# Nanobody design against a Saprospirales lipocalin-like protein

The target is a lipocalin-like domain-containing protein from a Saprospirales bacterium, and the sequence used may be just one domain of it. The binder is a 122-residue nanobody.

Target sequence: MFASCGDDTEDCSAGLYGDDCENRLQDLYIGTWSGDDCDGDPYSIVISGGDTAEDIVILNGGLEIQGKATSQTMFDIPTQTLTEPVFQLEVTIVGDGTLLEDGTISFTATVTSAFGGGTCTNIMTKQ

Starting nanobody: QVQLQESGGGLVQAGGSLRLSCAASGTTLINYFAGWYRQAPGKEREFVATIYTGGATKYADSVKGRFTISRDNAKNTVYLQMNSLKPEDTAVYYCAVRNRSKIYSPRFEPYWGQGTQVTVSS

In silico complex, binder last:
Amino acid sequence: MFASCGDDTEDCSAGLYGDDCENRLQDLYIGTWSGDDCDGDPYSIVISGGDTAEDIVILNGGLEIQGKATSQTMFDIPTQTLTEPVFQLEVTIVGDGTLLEDGTISFTATVTSAFGGGTCTNIMTKQ
Amino acid sequence: QVQLQESGGGLVQAGGSLRLSCAASGTTLINYFAGWYRQAPGKEREFVATIYTGGATKYADSVKGRFTISRDNAKNTVYLQMNSLKPEDTAVYYCAVRNRSKIYSPRFEPYWGQGTQVTVSS
């Protein structure tokens, strides 16, 4: 694969980075990640690639959450309303992740529904 | 440790009825969402019914008017009354519960039962 990289603020196409614009931002985040929720209960998420080099899909307990890798250290979860499939519960989710130097992700999500909501930040370790 | 045990499945002729039970141990279900899912061989699990903590219910279109979800908090048990059964209802039926308080956490995984087989012959 070959891409032309410029020398100014738009060096690579969206979602690509590196000297040859061959590296996809999504690849930094793809994997199985494990940590504890804010109650201390263990859980895992699976991040896979989305439609473009910057898109990610986060699989969490049957939800498919759309995200966007915005840099080599960050992804966003834009505000989205999803139906949780087990209980058919509408939830609204917004969040972000930061890839730390030790290879973990600081993952923050705000979840709201008809039954309440809250914000949780936790550290996820790649498996 | 929440454990769920389904019962009440079996073989029934089309047009017949069955009542499934999901008995919980390790917690009281009063603050849990509860639901039923089903999976036929070679197919994905599909939603059947949910009962929320306030008592509101939701049903898949394919079962509306024929199936009724309910709970008995004193018996710590969730029920699925299945009437007017069709061969298409043949599946393993699973119950699931999730504590309402976990909605504030990014952990969406519920507790699942082991399943009970329902077979509707034509």
């Amino acid at each position: 694969m070959f891409a032309s990289c410029g020398d100014d603020t738009e060096d690579c196409s969206a979602g690509l980075y590196g000297d040859d614009c061959e590296n996809r931002l999504q690849d930094l985040y793809i994997g199985t990640w494990s940590g504890d929720d804010c109650d201390g209960d263990p859980y895992s998420i699976v991040i896979s690639g989305g439609d473009t080099a910057e898109d990610i899909v986060i699989l969490n307990g049957g939800l498919e959450i759309q995200g966007k890798a915005t840099s080599q250290t960050m992804f966003d979860i834009p505000t989205q309303t999803l139906t949780e499939p087990v209980f058919q519960l509408e939830v609204t989710i917004v969040g972000d992740g930061t890839l730390l130097e030790d290879g973990t992700i600081s993952f923050t999500a705000t979840v709201t529904s008809a039954f309440g909501g809250g914000t949780c930040t936790n550290i996820m370790t790649k498996q | 440790q929440v454990q769920l045990q389904e019962s009440g499945g079996g073989l029934v002729q089309a047009g017949g009825s069955l009542r499934l039970s999901c008995a919980a141990s390790g917690t009281t279900l009063i603050n849990y969402f509860a639901g039923w899912y089903r999976q036929a061989p070679g197919k994905e699990r599909e939603f059947v019914a949910t009962i929320y903590t306030g008592g509101a219910t939701k049903y898949a279109d394919s079962v509306k008017g024929r199936f009724t979800i309910s709970r008995d908090n004193a018996k710590n048990t969730v029920y699925l009354q299945m009437n007017s059964l069709k061969p298409e209802d043949t599946a393993v039926y699973y119950c699931a519960v999730r504590n309402r308080s976990k909605i504030y956490s990014p952990r969406f995984e519920p507790y699942w039962g082991q399943g009970t087989q329902v077979t509707v012959s034509s």

The target's site spans an acidic stretch (Asp37, Asp39, Asp41), a hydrophobic patch (Leu63, Val91, Ile93, Val111), a segment from Glu84 to Leu89, and a loop carrying Phe115. Numbering runs sequentially along each chain and follows no antibody scheme. All structures are computed, and every verdict on binding comes from a prediction of the interface, not from a measurement.

## The CDR loops across the site

Trial 1 makes the swaps G54D+Y104R+P106G. In CDR2, Gly54 has no steady contact. In CDR3, Tyr104 lies along target Gly116 to Gly118 and hydrogen-bonds to the Phe115 backbone, while Pro106 rests on target Tyr43 and Cys120. Predicted binding is improved, and this design becomes the current lead. Arg104 forms a salt bridge with target Asp39, Asp54 touches Phe115, and Gly106 gives up the proline's packing but keeps its backbone bond to Asn60. A positive charge plausibly suits the acidic stretch, though the three swaps share the credit.

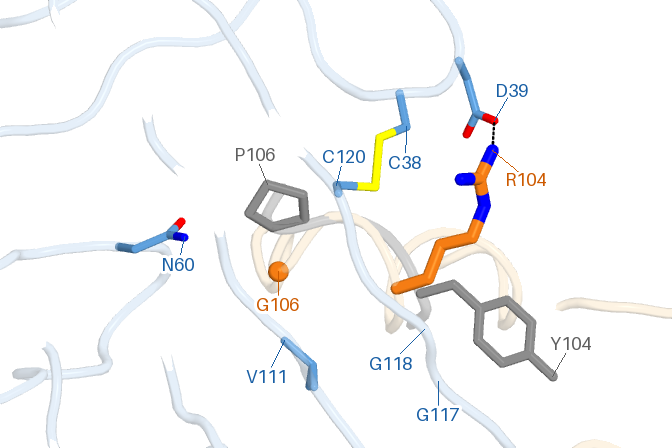
Y104R+P106G near target Asp39, Asn60, Gly118 and Cys120, with old side chains gray, new ones orange and target residues blue. Here and below, any dashes link polar atoms that lie close in one sampled model; the text goes by what most predictions agree on, which may be fewer bonds.

Trial 2 is Y52N+V97T. Tyr52, in CDR2, hydrogen-bonds to the backbone of target Phe87 and Gln88 and packs against Phe87 and Phe115; Val97, in CDR3, only grazes Phe87. The design ranks far lower. Asn52 hardly reaches Phe115, Thr97 stays peripheral, and the binder's framework Tyr37 loses its bond to target Pro85. Asparagine is probably too short to replace a ring that both packs and bonds.

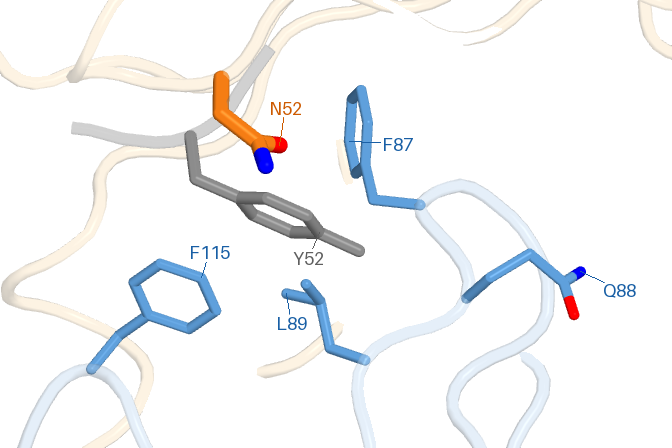
Y52N beside target Phe87, Gln88, Leu89 and Phe115.

Trial 3 combines F33S+I103L+F108Y. Phe33, in CDR1, touches target Phe87, Leu89 and Phe115. In CDR3, Ile103 touches Leu89, Val111 and Phe115, and Phe108 covers Gly61, Leu63, Glu84, Val91 and Ile93. This is expected to be a weaker binder. Ser33 retains only Phe87, Leu103 meets Leu89 and Gly116, and Tyr108 loses Val91 and Ile93. Nonpolar contact thins at all three positions, so no single swap can be blamed.

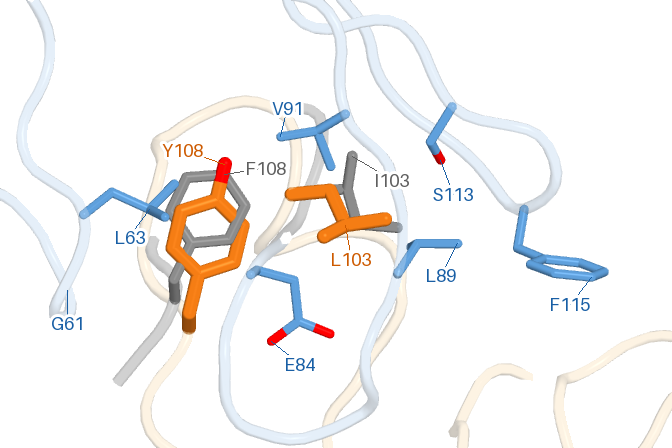
F108Y+I103L among target Leu63, Glu84, Leu89, Val91 and Phe115.

Trial 4 brings F33M+Y52L+S105Q, replacing both aromatics near target Phe87 along with a CDR3 serine that leans on target Asp37. Predicted binding is reduced. Met33 keeps the phenylalanine's partners, and Gln105 adds hydrogen bonds to target Asp39 and the Cys38 backbone. Leu52, however, touches only Phe115 and has no hydroxyl for backbone bonding, a loss that may outweigh those gains.

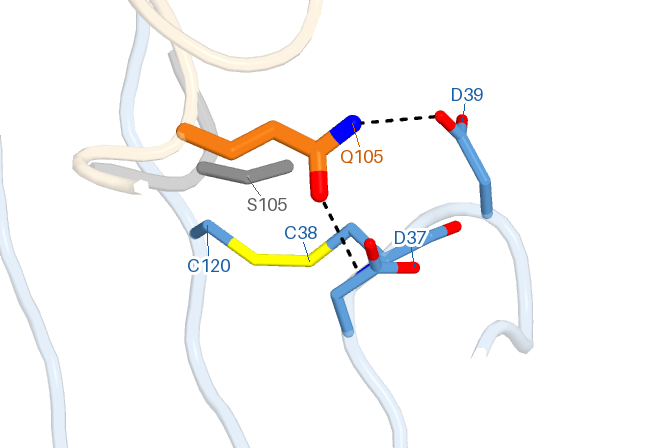
S105Q next to target Asp37, Cys38, Asp39 and Cys120.

## The acidic stretch and the Phe87 loop

Trial 5, V97Q+S105K, changes the valine at the edge of target Phe87 and the serine against target Asp37. Predicted binding is essentially unchanged, and the current lead stays. Gln97 remains marginal, and Lys105 forms a salt bridge with target Asp39, while the binder's Arg98 loses its own with Glu84. The two effects may cancel, or Asp39, already paired with the binder's Lys102 and Arg104, may have little more to offer.

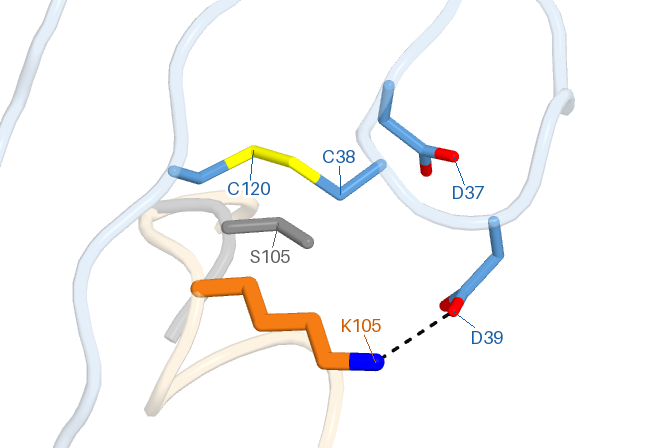
S105K with target Asp37, Cys38, Asp39 and Cys120.

Trial 6 is the single swap R104F, at the arginine that pairs with target Asp39 and lies on Gly117 and Gly118. It ranks lower. Phe104 covers target Gly116 to Gly118 but cannot form the salt bridge, and the binder's Arg100 and Ile103 slip off Phe115. Charge appears to be worth more here than a ring laid over glycines.

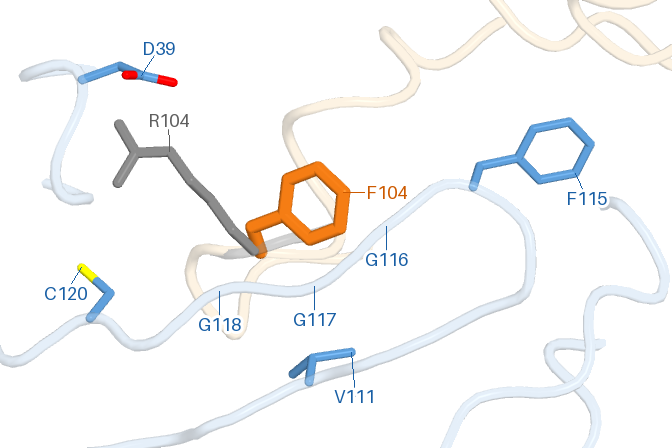
R104F beside target Asp39 and Phe115 to Gly118.

Trial 7 applies F33L+G35R+P110F. Phe33 sits against target Phe87, Leu89 and Phe115, Gly35 in CDR1 just brushes Phe87, and Pro110 in CDR3 rests on Val86 and Phe87. The result is expected to be a far weaker binder. The prediction settles on no reliable arrangement, so there are no new contacts to read. Two much larger side chains may crowd out the target's Phe87 loop, but that is conjecture.

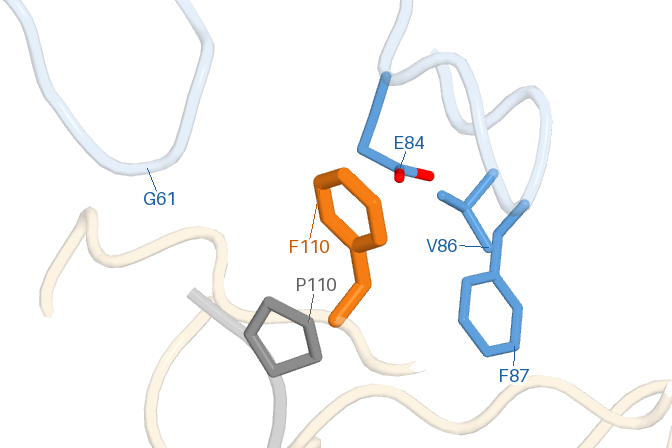
P110F near target Gly61, Glu84, Val86 and Phe87.

Trial 8 pairs Y52M+K102H. Tyr52 bonds to the backbone of target Phe87 and Gln88, and CDR3's Lys102 makes salt bridges with Asp37, Asp39 and Asp41. Predicted binding falls. Met52 packs against Phe87 and Phe115 without the hydrogen bonds, and His102, shorter and mostly neutral, scarcely reaches Asp37 and Asp41. Either loss could account for the drop.

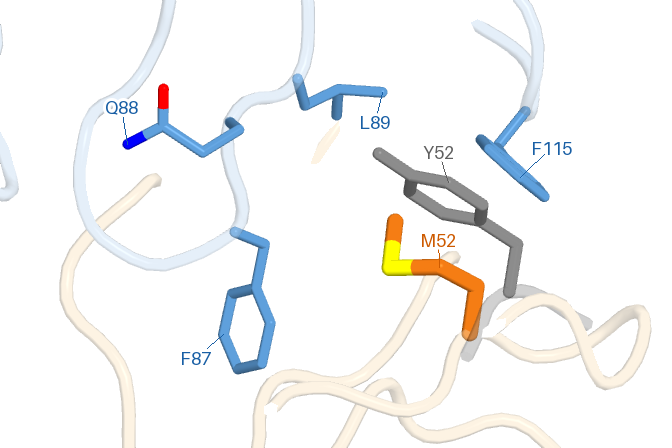
Y52M facing target Phe87, Gln88, Leu89 and Phe115.

Trial 9 is N99S+S105T, both in CDR3. Asn99 has no lasting partner, and Ser105 touches target Asp37. The design ranks about level with the current lead and is not carried forward. Ser99 is likewise free and Thr105 keeps the Asp37 contact, as might be expected of conservative swaps.

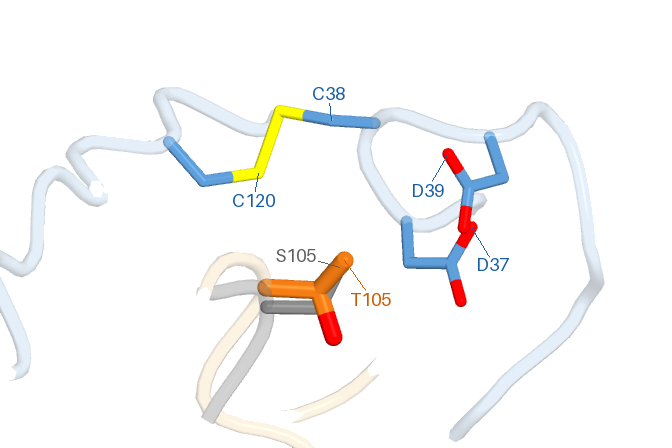
S105T alongside target Asp37, Cys38, Asp39 and Cys120.

## Around Asn60 and Glu84

Trial 10 makes G106S+F108M+P110A. Gly106 bonds through its backbone to target Asn60, Phe108 lies on the hydrophobic patch, and Pro110 touches Val86 and Phe87. The model predicts a weaker binder. Ser106 adds a hydrogen bond to Asn60, but Met108 loses Gly61 and Ile93, Ala110 loses Val86, and the binder's Arg98 parts from Glu84. The extra bond apparently cannot make up for these losses.

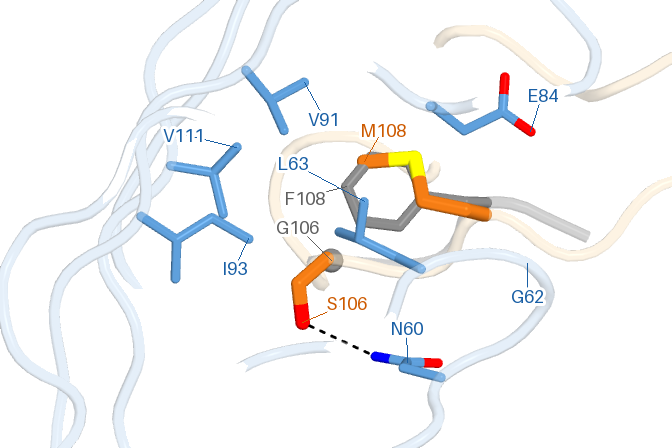
F108M+G106S with target Asn60, Leu63, Glu84, Val91 and Ile93.

Trial 11 is F33E+R98V. Phe33 sits among target Phe87, Leu89 and Phe115, while Arg98, in CDR3, packs against Phe87 and forms a salt bridge with Glu84. Predicted binding is sharply reduced. The pose shifts, and both new residues touch only Phe115. Placing a carboxylate among nonpolar side chains and removing a charge pair are both likely to be costly on this acidic target.

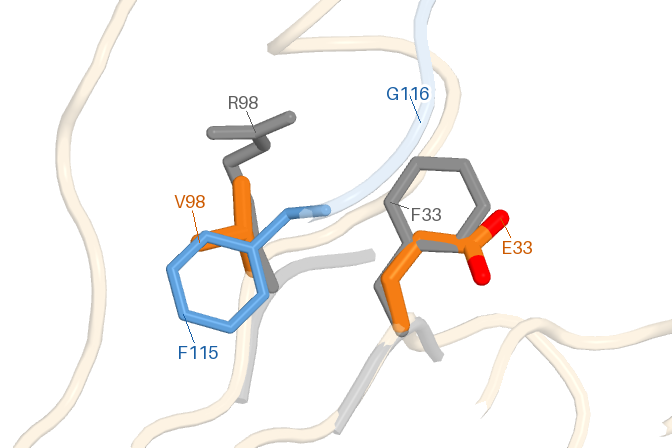
F33E+R98V near target Phe115 and Gly116, with the old binder laid onto the new pose.

Trial 12 tests R107N alone. Arg107, in CDR3, lies against target Asp37 and Tyr43 and forms a salt bridge with Asp37. The variant is expected to be a stronger binder and becomes the current lead. Asn107 keeps both partners, now hydrogen-bonding to Asp37, and its neighbor Phe108 trades target Gly61 for Val111 and a backbone bond to Asn60. A compact polar side chain may fit better, though the same Phe108 shift brings no gain in trial 9, so the contacts explain the result only partly.

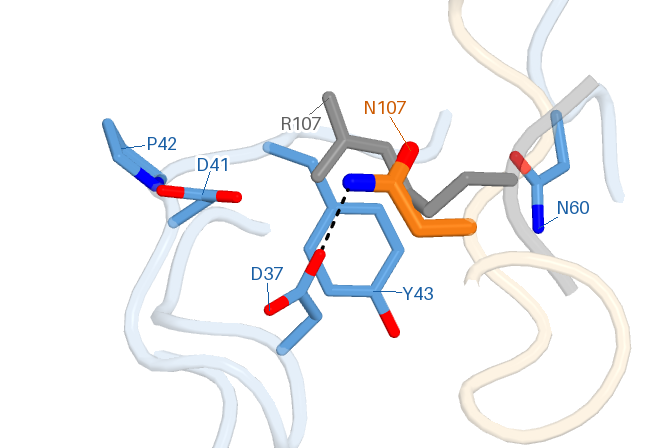
R107N among target Asp37, Asp41, Tyr43 and Asn60.

Trial 13 introduces N107L+P110G, changing the asparagine bonded to target Asp37 and the proline on Val86 and Phe87. It ranks below the current lead. Leu107 touches only Tyr43, Gly110 has no steady partner, and the binder's Phe108 loses Asn60's hydrogen bond and its Val111 contact. Leucine cannot bond to the aspartate, and glycine may loosen the base of the loop.

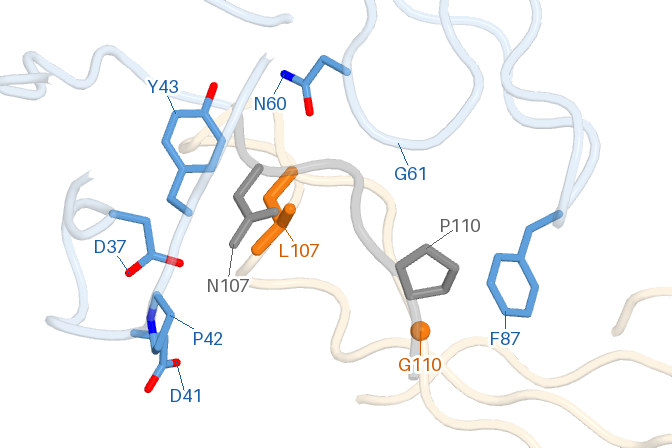
N107L+P110G near target Asp37, Tyr43, Asn60 and Phe87.

## The hydrophobic patch and Phe115

Trial 14 is F33Y+F108N. Phe33 meets target Phe87, Leu89 and Phe115, and Phe108 now spans Asn60, Leu63, Glu84, Val91, Ile93 and Val111. Predicted binding is reduced. Tyr33 keeps its packing and adds a hydrogen bond to the Phe115 backbone, whereas Asn108 touches only Gly61. The vacated hydrophobic patch is the likelier cause.

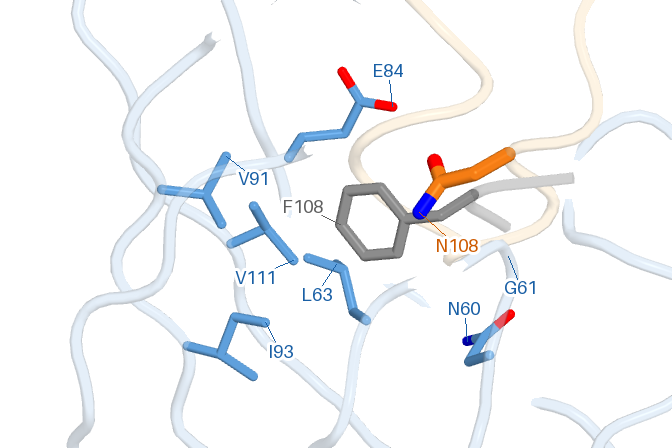
F108N by target Gly61, Leu63, Val91, Ile93 and Val111.

Trial 15 combines T50I+I103L. Thr50, in CDR2, packs against target Phe87 and hydrogen-bonds to its backbone; Ile103 touches Leu89, Val111, Ser113 and Phe115. The pair ranks higher and becomes the current lead. Ile50 packs against both Phe87 and Gln88, while Leu103 keeps only Phe115. More nonpolar bulk at position 50 may help, but neither swap is tested alone. The contacts do not readily explain the gain, since the threonine's hydrogen bond disappears, as does the one from the binder's Tyr52 to Gln88.

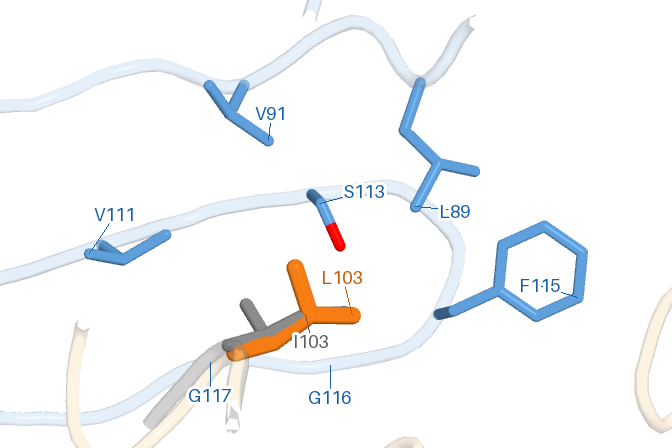
I103L beside target Leu89, Val111, Ser113 and Phe115.

Trial 16 makes only F108S, at the ring that covers target Leu63, Glu84, Ile93 and Val111 and whose backbone bonds to Asn60. A weaker binder is predicted. Ser108 merely skims Gly61, and new backbone bonds from the binder's Ser105 and Gly106 to target Asn60 and Gly61 do not compensate. This isolated swap supports the inference that the patch needs a large nonpolar side chain.

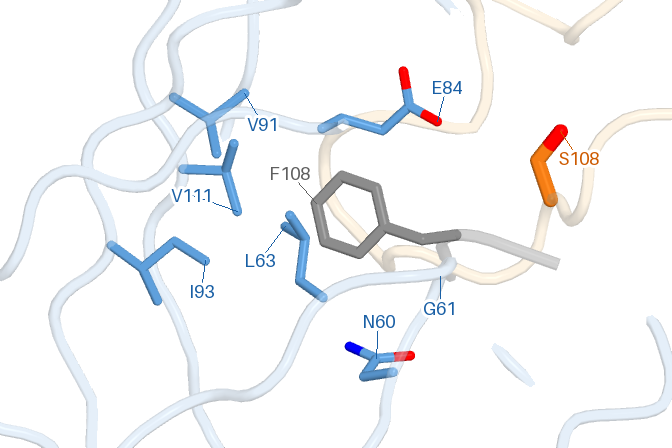
F108S at target Gly61, Leu63, Ile93 and Val111.

Trial 17 is A34Y+L103K+F108Y. Ala34, in CDR1, is at the fringe of target Phe87, Leu103 rests on Phe115, and Phe108 occupies the hydrophobic patch. The design ranks far lower. Tyr34 gains no real contact, Lys103 moves to Gly116, and Tyr108 touches Val91 but loses Ile93 and Val111. The hydroxyl and the charge may suit these nonpolar surfaces poorly, and a bulky residue at 34 could strain the nanobody's fold.

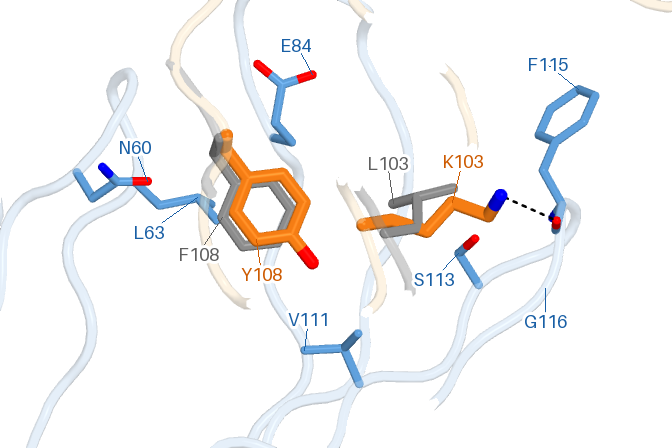
F108Y+L103K among target Leu63, Glu84, Val111, Phe115 and Gly116.

## What the target favors

The best design overall comes from trial 15 and carries T50I+G54D+I103L+Y104R+P106G+R107N. It ranks far above the starting nanobody, with a confidently predicted interface.

Final sequence: QVQLQESGGGLVQAGGSLRLSCAASGTTLINYFAGWYRQAPGKEREFVAIIYTDGATKYADSVKGRFTISRDNAKNTVYLQMNSLKPEDTAVYYCAVRNRSKLRSGNFEPYWGQGTQVTVSS

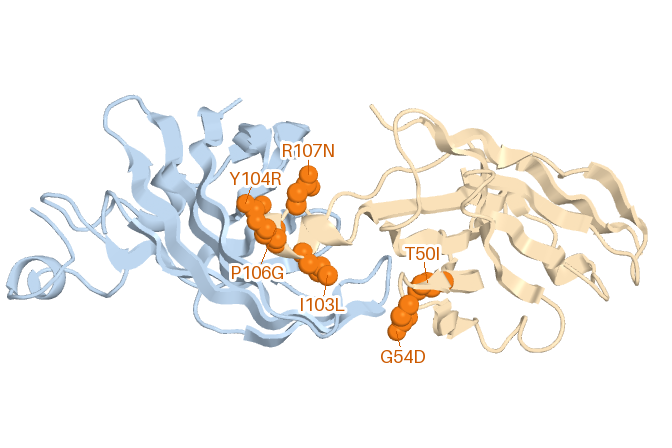
The whole final complex, with the target pale blue, the binder pale orange and side chains that differ from the start as orange spheres.

The predictions favor nonpolar cover over two areas. The binder's Phe108 fills the patch around target Leu63, Ile93 and Val111, and every design that replaces it ranks lower. Around target Phe87, Leu89 and Phe115, the preferred set is Phe33, Ile50, Tyr52 and an aliphatic residue at 103, with Tyr52 also bonding to the target backbone. Framework Tyr37 and Trp112, together with Pro110, hold target Val86. Apart from position 108, this evidence comes from combined swaps or from contacts alone.

Charge is favored in specific places: Lys102 across target Asp37, Asp39 and Asp41, Arg104 on Asp39, and Arg98 on Glu84. Position 107 does better with neutral, hydrogen-bonding asparagine than with arginine, and lysine at 105 shows no predicted gain. Positions 97, 99 and 105 appear to tolerate some change.

The predictions argue against small or polar residues at 108, an aromatic in place of Arg104, and giving up the tyrosine at 52 or the proline at 110. They also suggest caution with charge at 33 or 103 and bulk at 34 or 35. New hydrogen bonds do not make up for lost hydrophobic packing in the designs that make that trade.